Side-chain recognition between a minibinder and a bacterial AIG2-like protein

The target was a bacterial gamma-glutamylcyclotransferase AIG2-like domain-containing protein, or possibly one domain of it: MKLNLGENVWYFAYGSNMDTERMKERVGRLPDRIPGVLRNWRLEFNKAWENIPGAGFANIVPCPGDAVEGVLYLLLGEELRELDRYEGVPRHYKQRQVSVERRETGEVVAAVTYVASPDKVRHGLKPTREYIGYLLSGADCLSKEYVQHLQAVETLN

The starting design was an 87-residue minibinder: GRDLAPLMQFVQEHISEPDPDRLVDQIERYLRRHGMLNRPSDAEFMRLLRRIARDHRAASGGSSPAADRALFQAIESAILQHFFLFA

Backbone model:
């Protein structure tokens, strides 16, 4: 994606970056944040956590009819570039442009999200209990049904 | 945010330590000194680092430039995955 460092860009978080303290640490401030929905994608935990057998990080895959809930953060381009480092771009994740619906208004915005590099995707992985906790810390931006779904995800420990 | 470059530099400066337990003890002291061991998963992470170091040193029979590079890469991978908690 072409990145203009001084311009605003929407970033869609569906994983541990929904945790405000982690996001603050990474970009140096708490960006404006609002609930977002990415339609026709599904949340999975299929990105290899290579040093912990059986563990996976969050990822999203195209899936007609499904939706991923998360947080839209309004970042500066320079902040998104910094975030790339924390996401292990390009070896672990890659940027993807997506259309995200603001959950409270229905307005669709162009956003950037991170999708696992294909060679890091594996079957049969589960998040750790600690990791899923970071997703649950984003509950203020998630529907009650989505929170219940996350609470039901089987964890490795 | 949290910059892991100083940690990785510390690991690089100590990677030639042939005793895997001493190496990991040094890393642990660094992490404690910098307030980086404050999560429930940190104990398991430290056990993982010790297993990595012990396995590598057993396979190589000690320190060498090639053995140290391989061990550094394995430690770096574990550190990134533990602290960045991707996505």
């Amino acid at each position: 994606m072409k990145l203009n460092l001084g311009e605003n860009v929407w970033y869609f978080a569906y994983g541990s970056n929904m945790d405000t303290e982690r996001m603050k640490e990474r970009v140096g401030r708490l960006p404006d944040r609002i609930p977002g929905v990415l339609r026709n994608w599904r949340l999975e935990f299929n990105k290899a956590w290579e040093n912990i057998p059986g563990a996976g990080f969050a990822n999203i895959v195209p899936c007609p009819g499904d939706a991923v809930e998360g947080v839209l953060y309004l970042l500066l381009g320079e902040e998104l570039r910094e975030l790339d480092r924390y996401e292990g771009v390009p070896r672990h994740y890659k940027q993807r442009q997506v259309s995200v619906e603001r959950r409270e208004t229905g307005e669709v915005v162009a956003a950037v999200t991170y999708v696992a590099s294909p060679d890091k995707v594996r079957h049969g992985l589960k998040p750790t209990r600690e990791y899923i906790g970071y997703l649950l810390s984003g509950a203020d931006c998630l529907s009650k049904e989505y929170v219940q779904h996350l609470q039901a995800v089987e964890t490795l420990n | 945010g949290r910059d892991l470059a100083p940690l990785m530099q510390f690991v690089q400066e100590h990677i030639s330590e042939p005793d895997p337990d001493r190496l990991v003890d040094q890393i642990e002291r660094y992490l404690r000194r910098h307030g980086m061991l404050n999560r429930p998963s940190d104990a398991e992470f430290m056990r993982l680092l010790r297993r990595i170091a012990r396995d590598h040193r057993a396979a190589s029979g000690g320190s060498s430039p090639a053995a140290d590079r391989a061990l550094f890469q394995a430690i770096e991978s574990a550190i990134l995955q533990h602290f960045f908690l991707f996505a």

The site on the target combined aromatic and charged residues. Helices supplied Ser16, Arg22, Arg26, Arg85, Tyr86, Glu87, Tyr131 and Tyr134, and a strand supplied Tyr93. Loops carried Trp49, Glu50, Asn51, Phe57, Arg91 and His92. Nothing was assayed; all structures and effects on binding were predicted by a model. The starting design could not be placed reliably on the target.

Incorporating M8Q and Q81E was predicted to boost affinity. The binder now took up a defined position, with Glu81, in its fourth helix, lying against target Trp49, Glu50, Asn51 and Phe57 and hydrogen bonding to the backbone of Glu50 and Asn51. A carboxylate is well suited to the exposed amide groups of a loop. Gln8, in the binder's first helix, made no lasting contact, although the two substitutions were not tested separately. Both were carried forward.

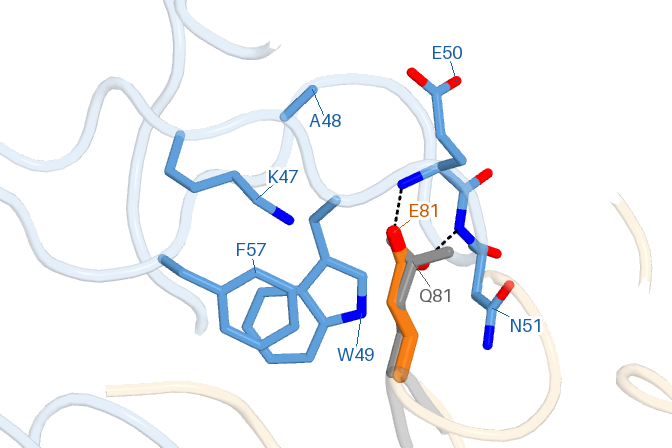
Q81E beside target Trp49, Glu50, Asn51 and Phe57, with the old side chain gray, the new one orange and the target residues blue. Here and below, any dashes link polar atoms that lie close in one sampled model; the description keeps to bonds found in a majority of the models.

In simulations of the complex, the E81T variant was predicted to bind less favorably than the best design so far. The binder no longer had a reliable position. Threonine is short and uncharged, and probably could not reach the loop backbone that glutamate had engaged.

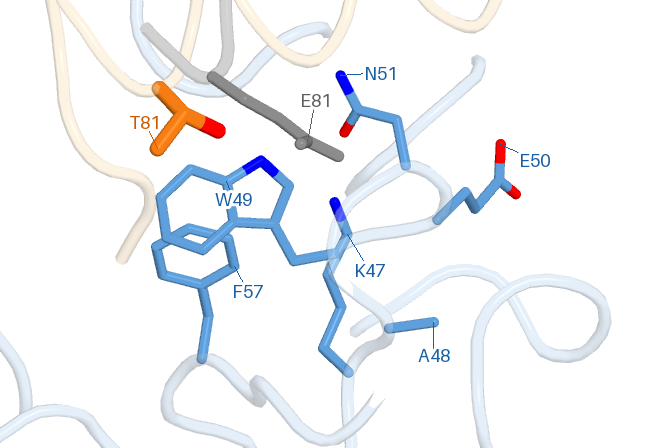
E81T with target residues Lys47 to Asn51 and Phe57.

The predicted consequence of E81N was weakened binding. Again no dependable complex emerged. Asparagine can both donate and accept hydrogen bonds, so polarity alone seemed insufficient without glutamate's length or charge.

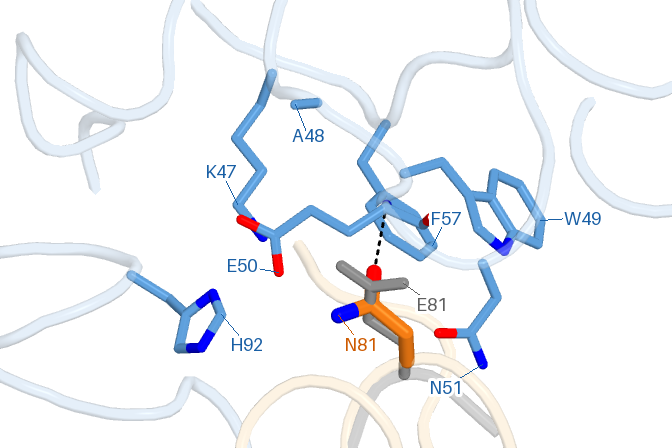
E81N with target Trp49, Glu50, Asn51, Phe57 and His92.

When L48V and E81I were made together, computed binding went down. Leu48, in the binder's third helix, had rested against target Asn51, but the variant's placement was uncertain. An isoleucine side chain cannot form glutamate's hydrogen bonds, a plausible cause, though the valine may have contributed.

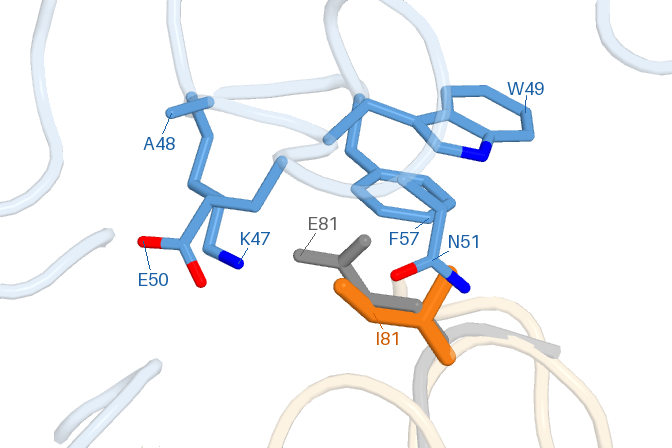
E81I with target Trp49, Glu50, Asn51 and Phe57.

Incorporating L48T was predicted to leave affinity about the same. Threonine touched target Asn51 as leucine had, while binder Glu81 exchanged its packing against that residue for an added hydrogen bond. This contact apparently did not need a large hydrophobic side chain at position 48. Leucine was retained.

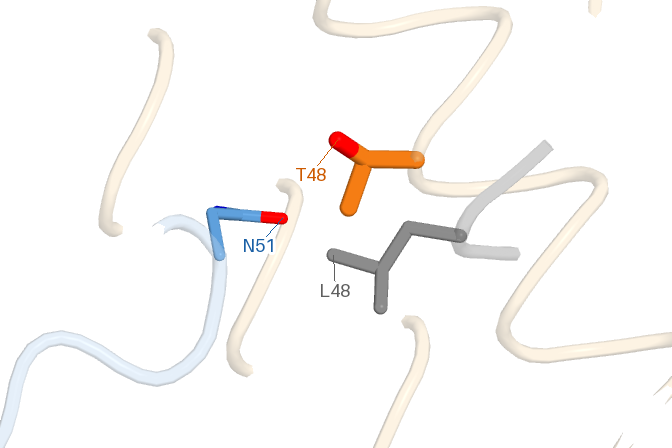
L48T beside target Asn51.

In simulations, the variant with E76L, L80Q and L85M was computed to bind about as favorably as the best design so far. In the binder's fourth helix, Leu76 gave up glutamate's salt bridge to target Arg91, Gln73 and Ser77 also lost their hold on that loop, and position 80 still only grazed the target. In the binder's terminal loop, Met85 kept leucine's backbone hydrogen bonds and its contacts with target Trp49 and Tyr134, trading Phe57 for Tyr131. The lost polar contacts were perhaps dispensable, or else offset. The variant was not adopted.

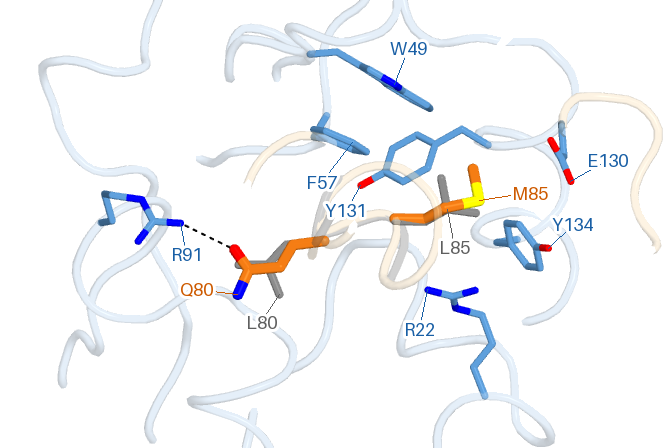
L85M and L80Q with target Trp49, Phe57, Arg91, Tyr131 and Tyr134.

The modelled consequence of E81Y was greatly weakened binding. No well-defined complex remained. Although target Trp49 and Phe57 offered aromatic partners, a bulky neutral ring seemed a poor replacement for a carboxylate bonded to the loop backbone.

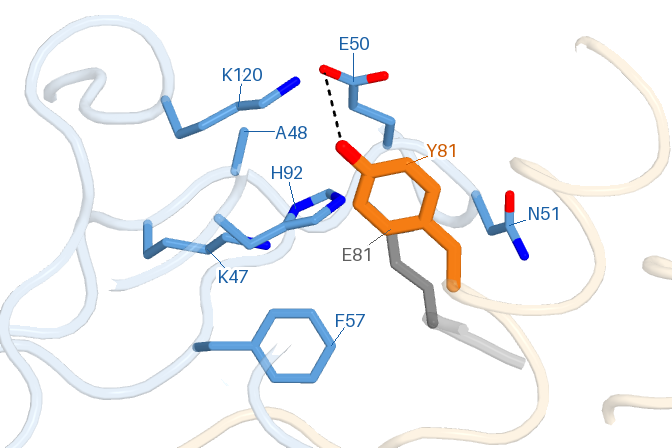
E81Y with target Lys47, Glu50, Asn51, Phe57 and His92.

When F86W was made, predicted binding went up sharply. Phe86, in the binder's terminal loop, had sat among target Phe57, Tyr86, Glu87, His92 and Tyr93. Tryptophan instead lay against Trp49, Phe57, Glu130, Tyr131 and Tyr134, with its backbone bonded to target Ser16, while binder Leu85 moved over to target Glu87 and His92. The two neighbors had roughly exchanged places, and the broad indole may have covered the aromatic patch better than leucine had. The binder also shifted, losing contacts with target Arg91 and gaining a salt bridge from its Arg2 to target Glu25. F86W was carried forward.

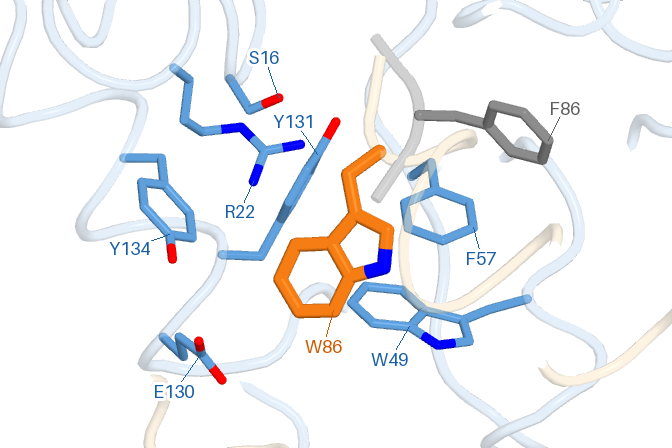
F86W with target Ser16, Trp49, Phe57, Tyr131 and Tyr134.

Incorporating E81Q and L85P was predicted to reduce affinity severely. The binder could no longer be positioned with confidence. Glutamine removed the charge facing the target's Glu50 and Asn51 backbone, and proline restricted the chain where leucine had met target Glu87 and His92. Either or both could have been responsible.

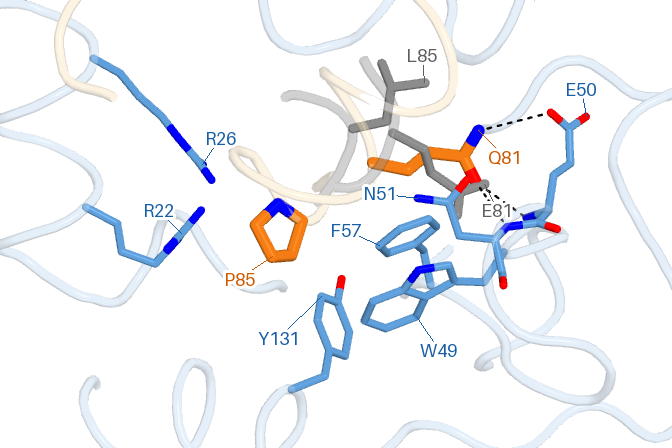
E81Q and L85P with target Arg22, Arg26, Trp49, Glu50, Asn51 and Tyr131.

In simulations, the variant with E81Q, W86F and A87L was predicted to bind far less favorably than the best design so far. Binder Gln81 still engaged target Glu50 but not Trp49, Asn51 or Phe57. The binder shifted, its Phe86 returning to target His92 and Tyr93, and its Leu87 reached beyond alanine's contacts to target Tyr14, Glu87 and Tyr114. The added packing evidently did not make up for the other changes.

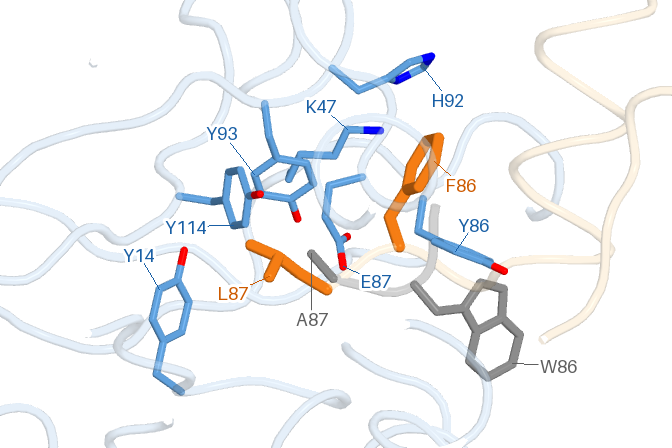
W86F and A87L with target Tyr14, Glu87, His92, Tyr93 and Tyr114.

The computed consequence of F45E and A78Q was much weaker binding. Phe45, in the binder's third helix, had only brushed target Asn51, and Ala78, in the fourth, had bonded to it through the backbone. Both new side chains hydrogen bonded to Asn51, yet the binder moved and its Arg2 lost the salt bridge to target Glu25. Removing a large hydrophobic residue may have disturbed the binder's own helix packing, though this was not isolated.

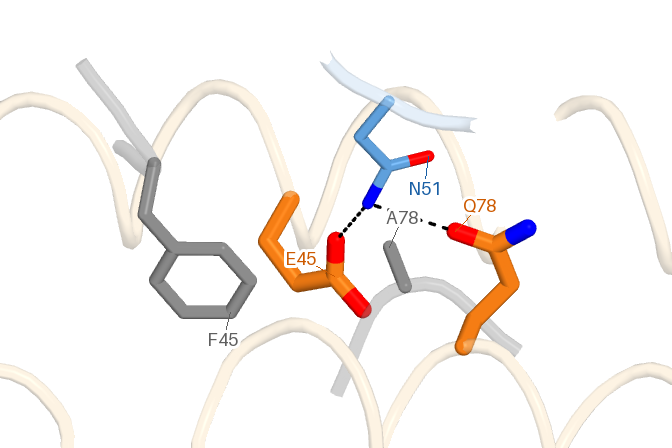
A78Q and F45E beside target Asn51.

When E81Y, L85M and W86K were combined, predicted binding fell steeply. The model found no trustworthy arrangement of the partners. Tyrosine at binder position 81 had already fared badly alone, and lysine at 86 put a flexible, charged chain in place of a ring that had lain among the target's aromatic residues, probably a further cost.

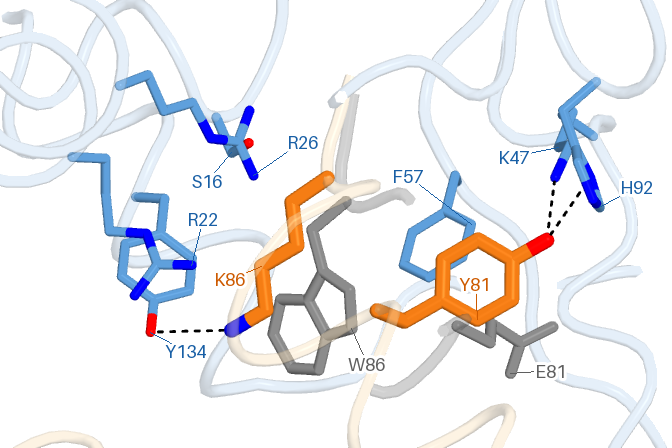
W86K and E81Y with target Ser16, Arg22, Arg26, Phe57 and Tyr134.

Incorporating E44W, L48Q and A78S was predicted to reduce affinity greatly. In the binder's third helix, positions 44 and 48 still touched target Ile52 and Asn51, respectively, and binder Ser78 added a side-chain hydrogen bond to Asn51. Binder Leu85 lost contact with target Glu87. These modest differences did not explain so large a decline.

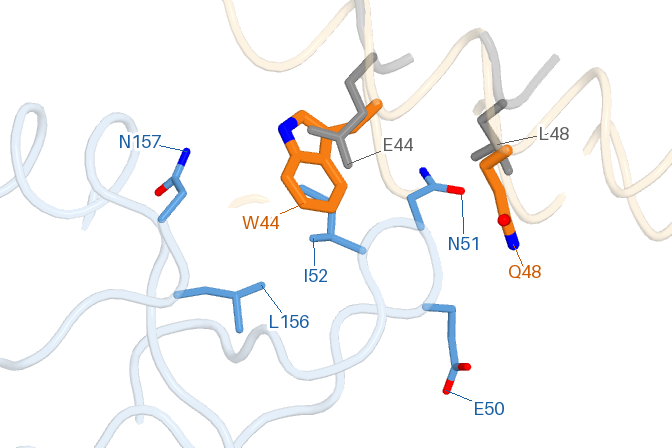
E44W and L48Q with target Glu50, Asn51, Ile52, Leu156 and Asn157.

In simulations, the variant with A5P, L85P and W86F was computed to bind far more favorably than the best design so far. Binder Pro85 took over from tryptophan against target Tyr131 and Tyr134, its backbone bonded to Ser16 and Arg26. Binder Phe86 settled among target Phe57, Glu87, His92 and Tyr93, its backbone bonded to Ser16 and Tyr131. As the binder shifted, it lost the salt bridge to target Glu25, but its first helix engaged target Arg85 through Leu4, Gln8 and Pro5, where alanine had made no lasting contact. Proline may have held the terminal loop in a shape suited to phenylalanine. However, L85P and W86F had each appeared in a poorer variant containing E81Q, and the gain could be assigned only to the combination. All three substitutions were carried forward.

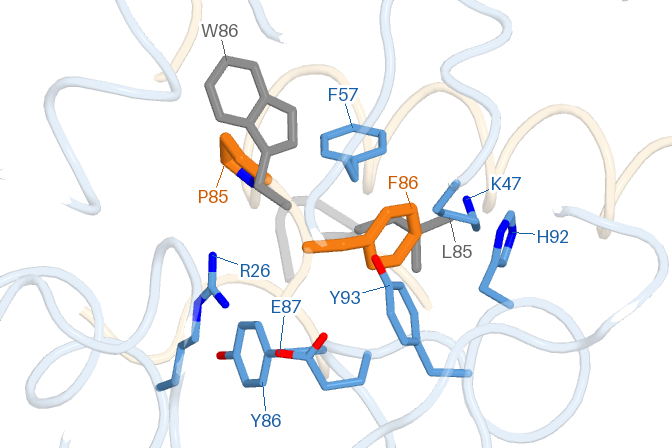
W86F and L85P with target Arg26, Phe57, Glu87, His92 and Tyr93.

The predicted consequence of P5K, E81F and P85Y was severely weakened binding. The binder's position became uncertain, and each substitution offered a possible reason. Lysine brought a positive charge to a position that had touched target Arg85, phenylalanine lacked glutamate's hydrogen-bonding group, and tyrosine replaced the compact proline that had fitted against target Tyr131 and Tyr134.

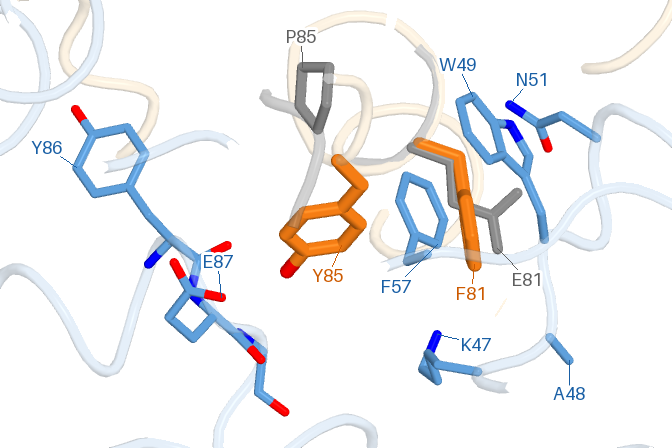
P85Y and E81F, with the variant laid onto the earlier design's pose, beside target Trp49, Asn51, Phe57, Tyr86 and Glu87.

The best design overall carried A5P, M8Q, Q81E and L85P, with the original phenylalanine restored at position 86. It had a confidently modelled interface and was predicted to bind far better than the starting design: GRDLPPLQQFVQEHISEPDPDRLVDQIERYLRRHGMLNRPSDAEFMRLLRRIARDHRAASGGSSPAADRALFQAIESAILEHFFPFA

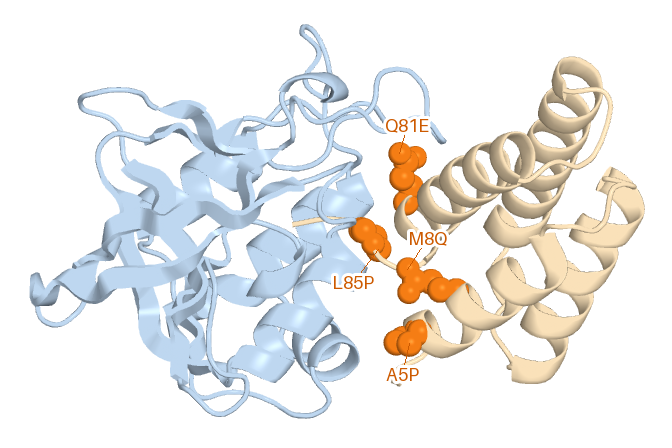
The whole final complex, with the target pale blue, the binder pale orange and the side chains that differ from the start as orange spheres.

For this target, the predictions most consistently favored glutamate at binder position 81, apparently because its reach and charge suited the backbone of target Glu50 and Asn51. They also favored a terminal loop that covered both aromatic patches while offering its backbone to target Ser16 and Arg26. The best arrangement put a compact Pro85 against target Tyr131 and Tyr134, an aromatic Phe86 against target Phe57, His92 and Tyr93, and a small Ala87 beside target Tyr14. Tryptophan was preferred at 86 when leucine preceded it, suggesting that these positions should be chosen together.

Around this core, the favored design set Leu4, Pro5 and Gln8 against target Arg85. Its polar contacts from Glu76 and Ser77 to target Arg91 appeared less essential in an earlier variant, and binder position 48 tolerated threonine. The predictions disfavored shorter or aromatic replacements for Glu81, along with every combination that removed it, including the one with lysine at 86. They also disfavored the combinations that altered the third helix while adding polar side chains around target Asn51, despite the extra hydrogen bonds.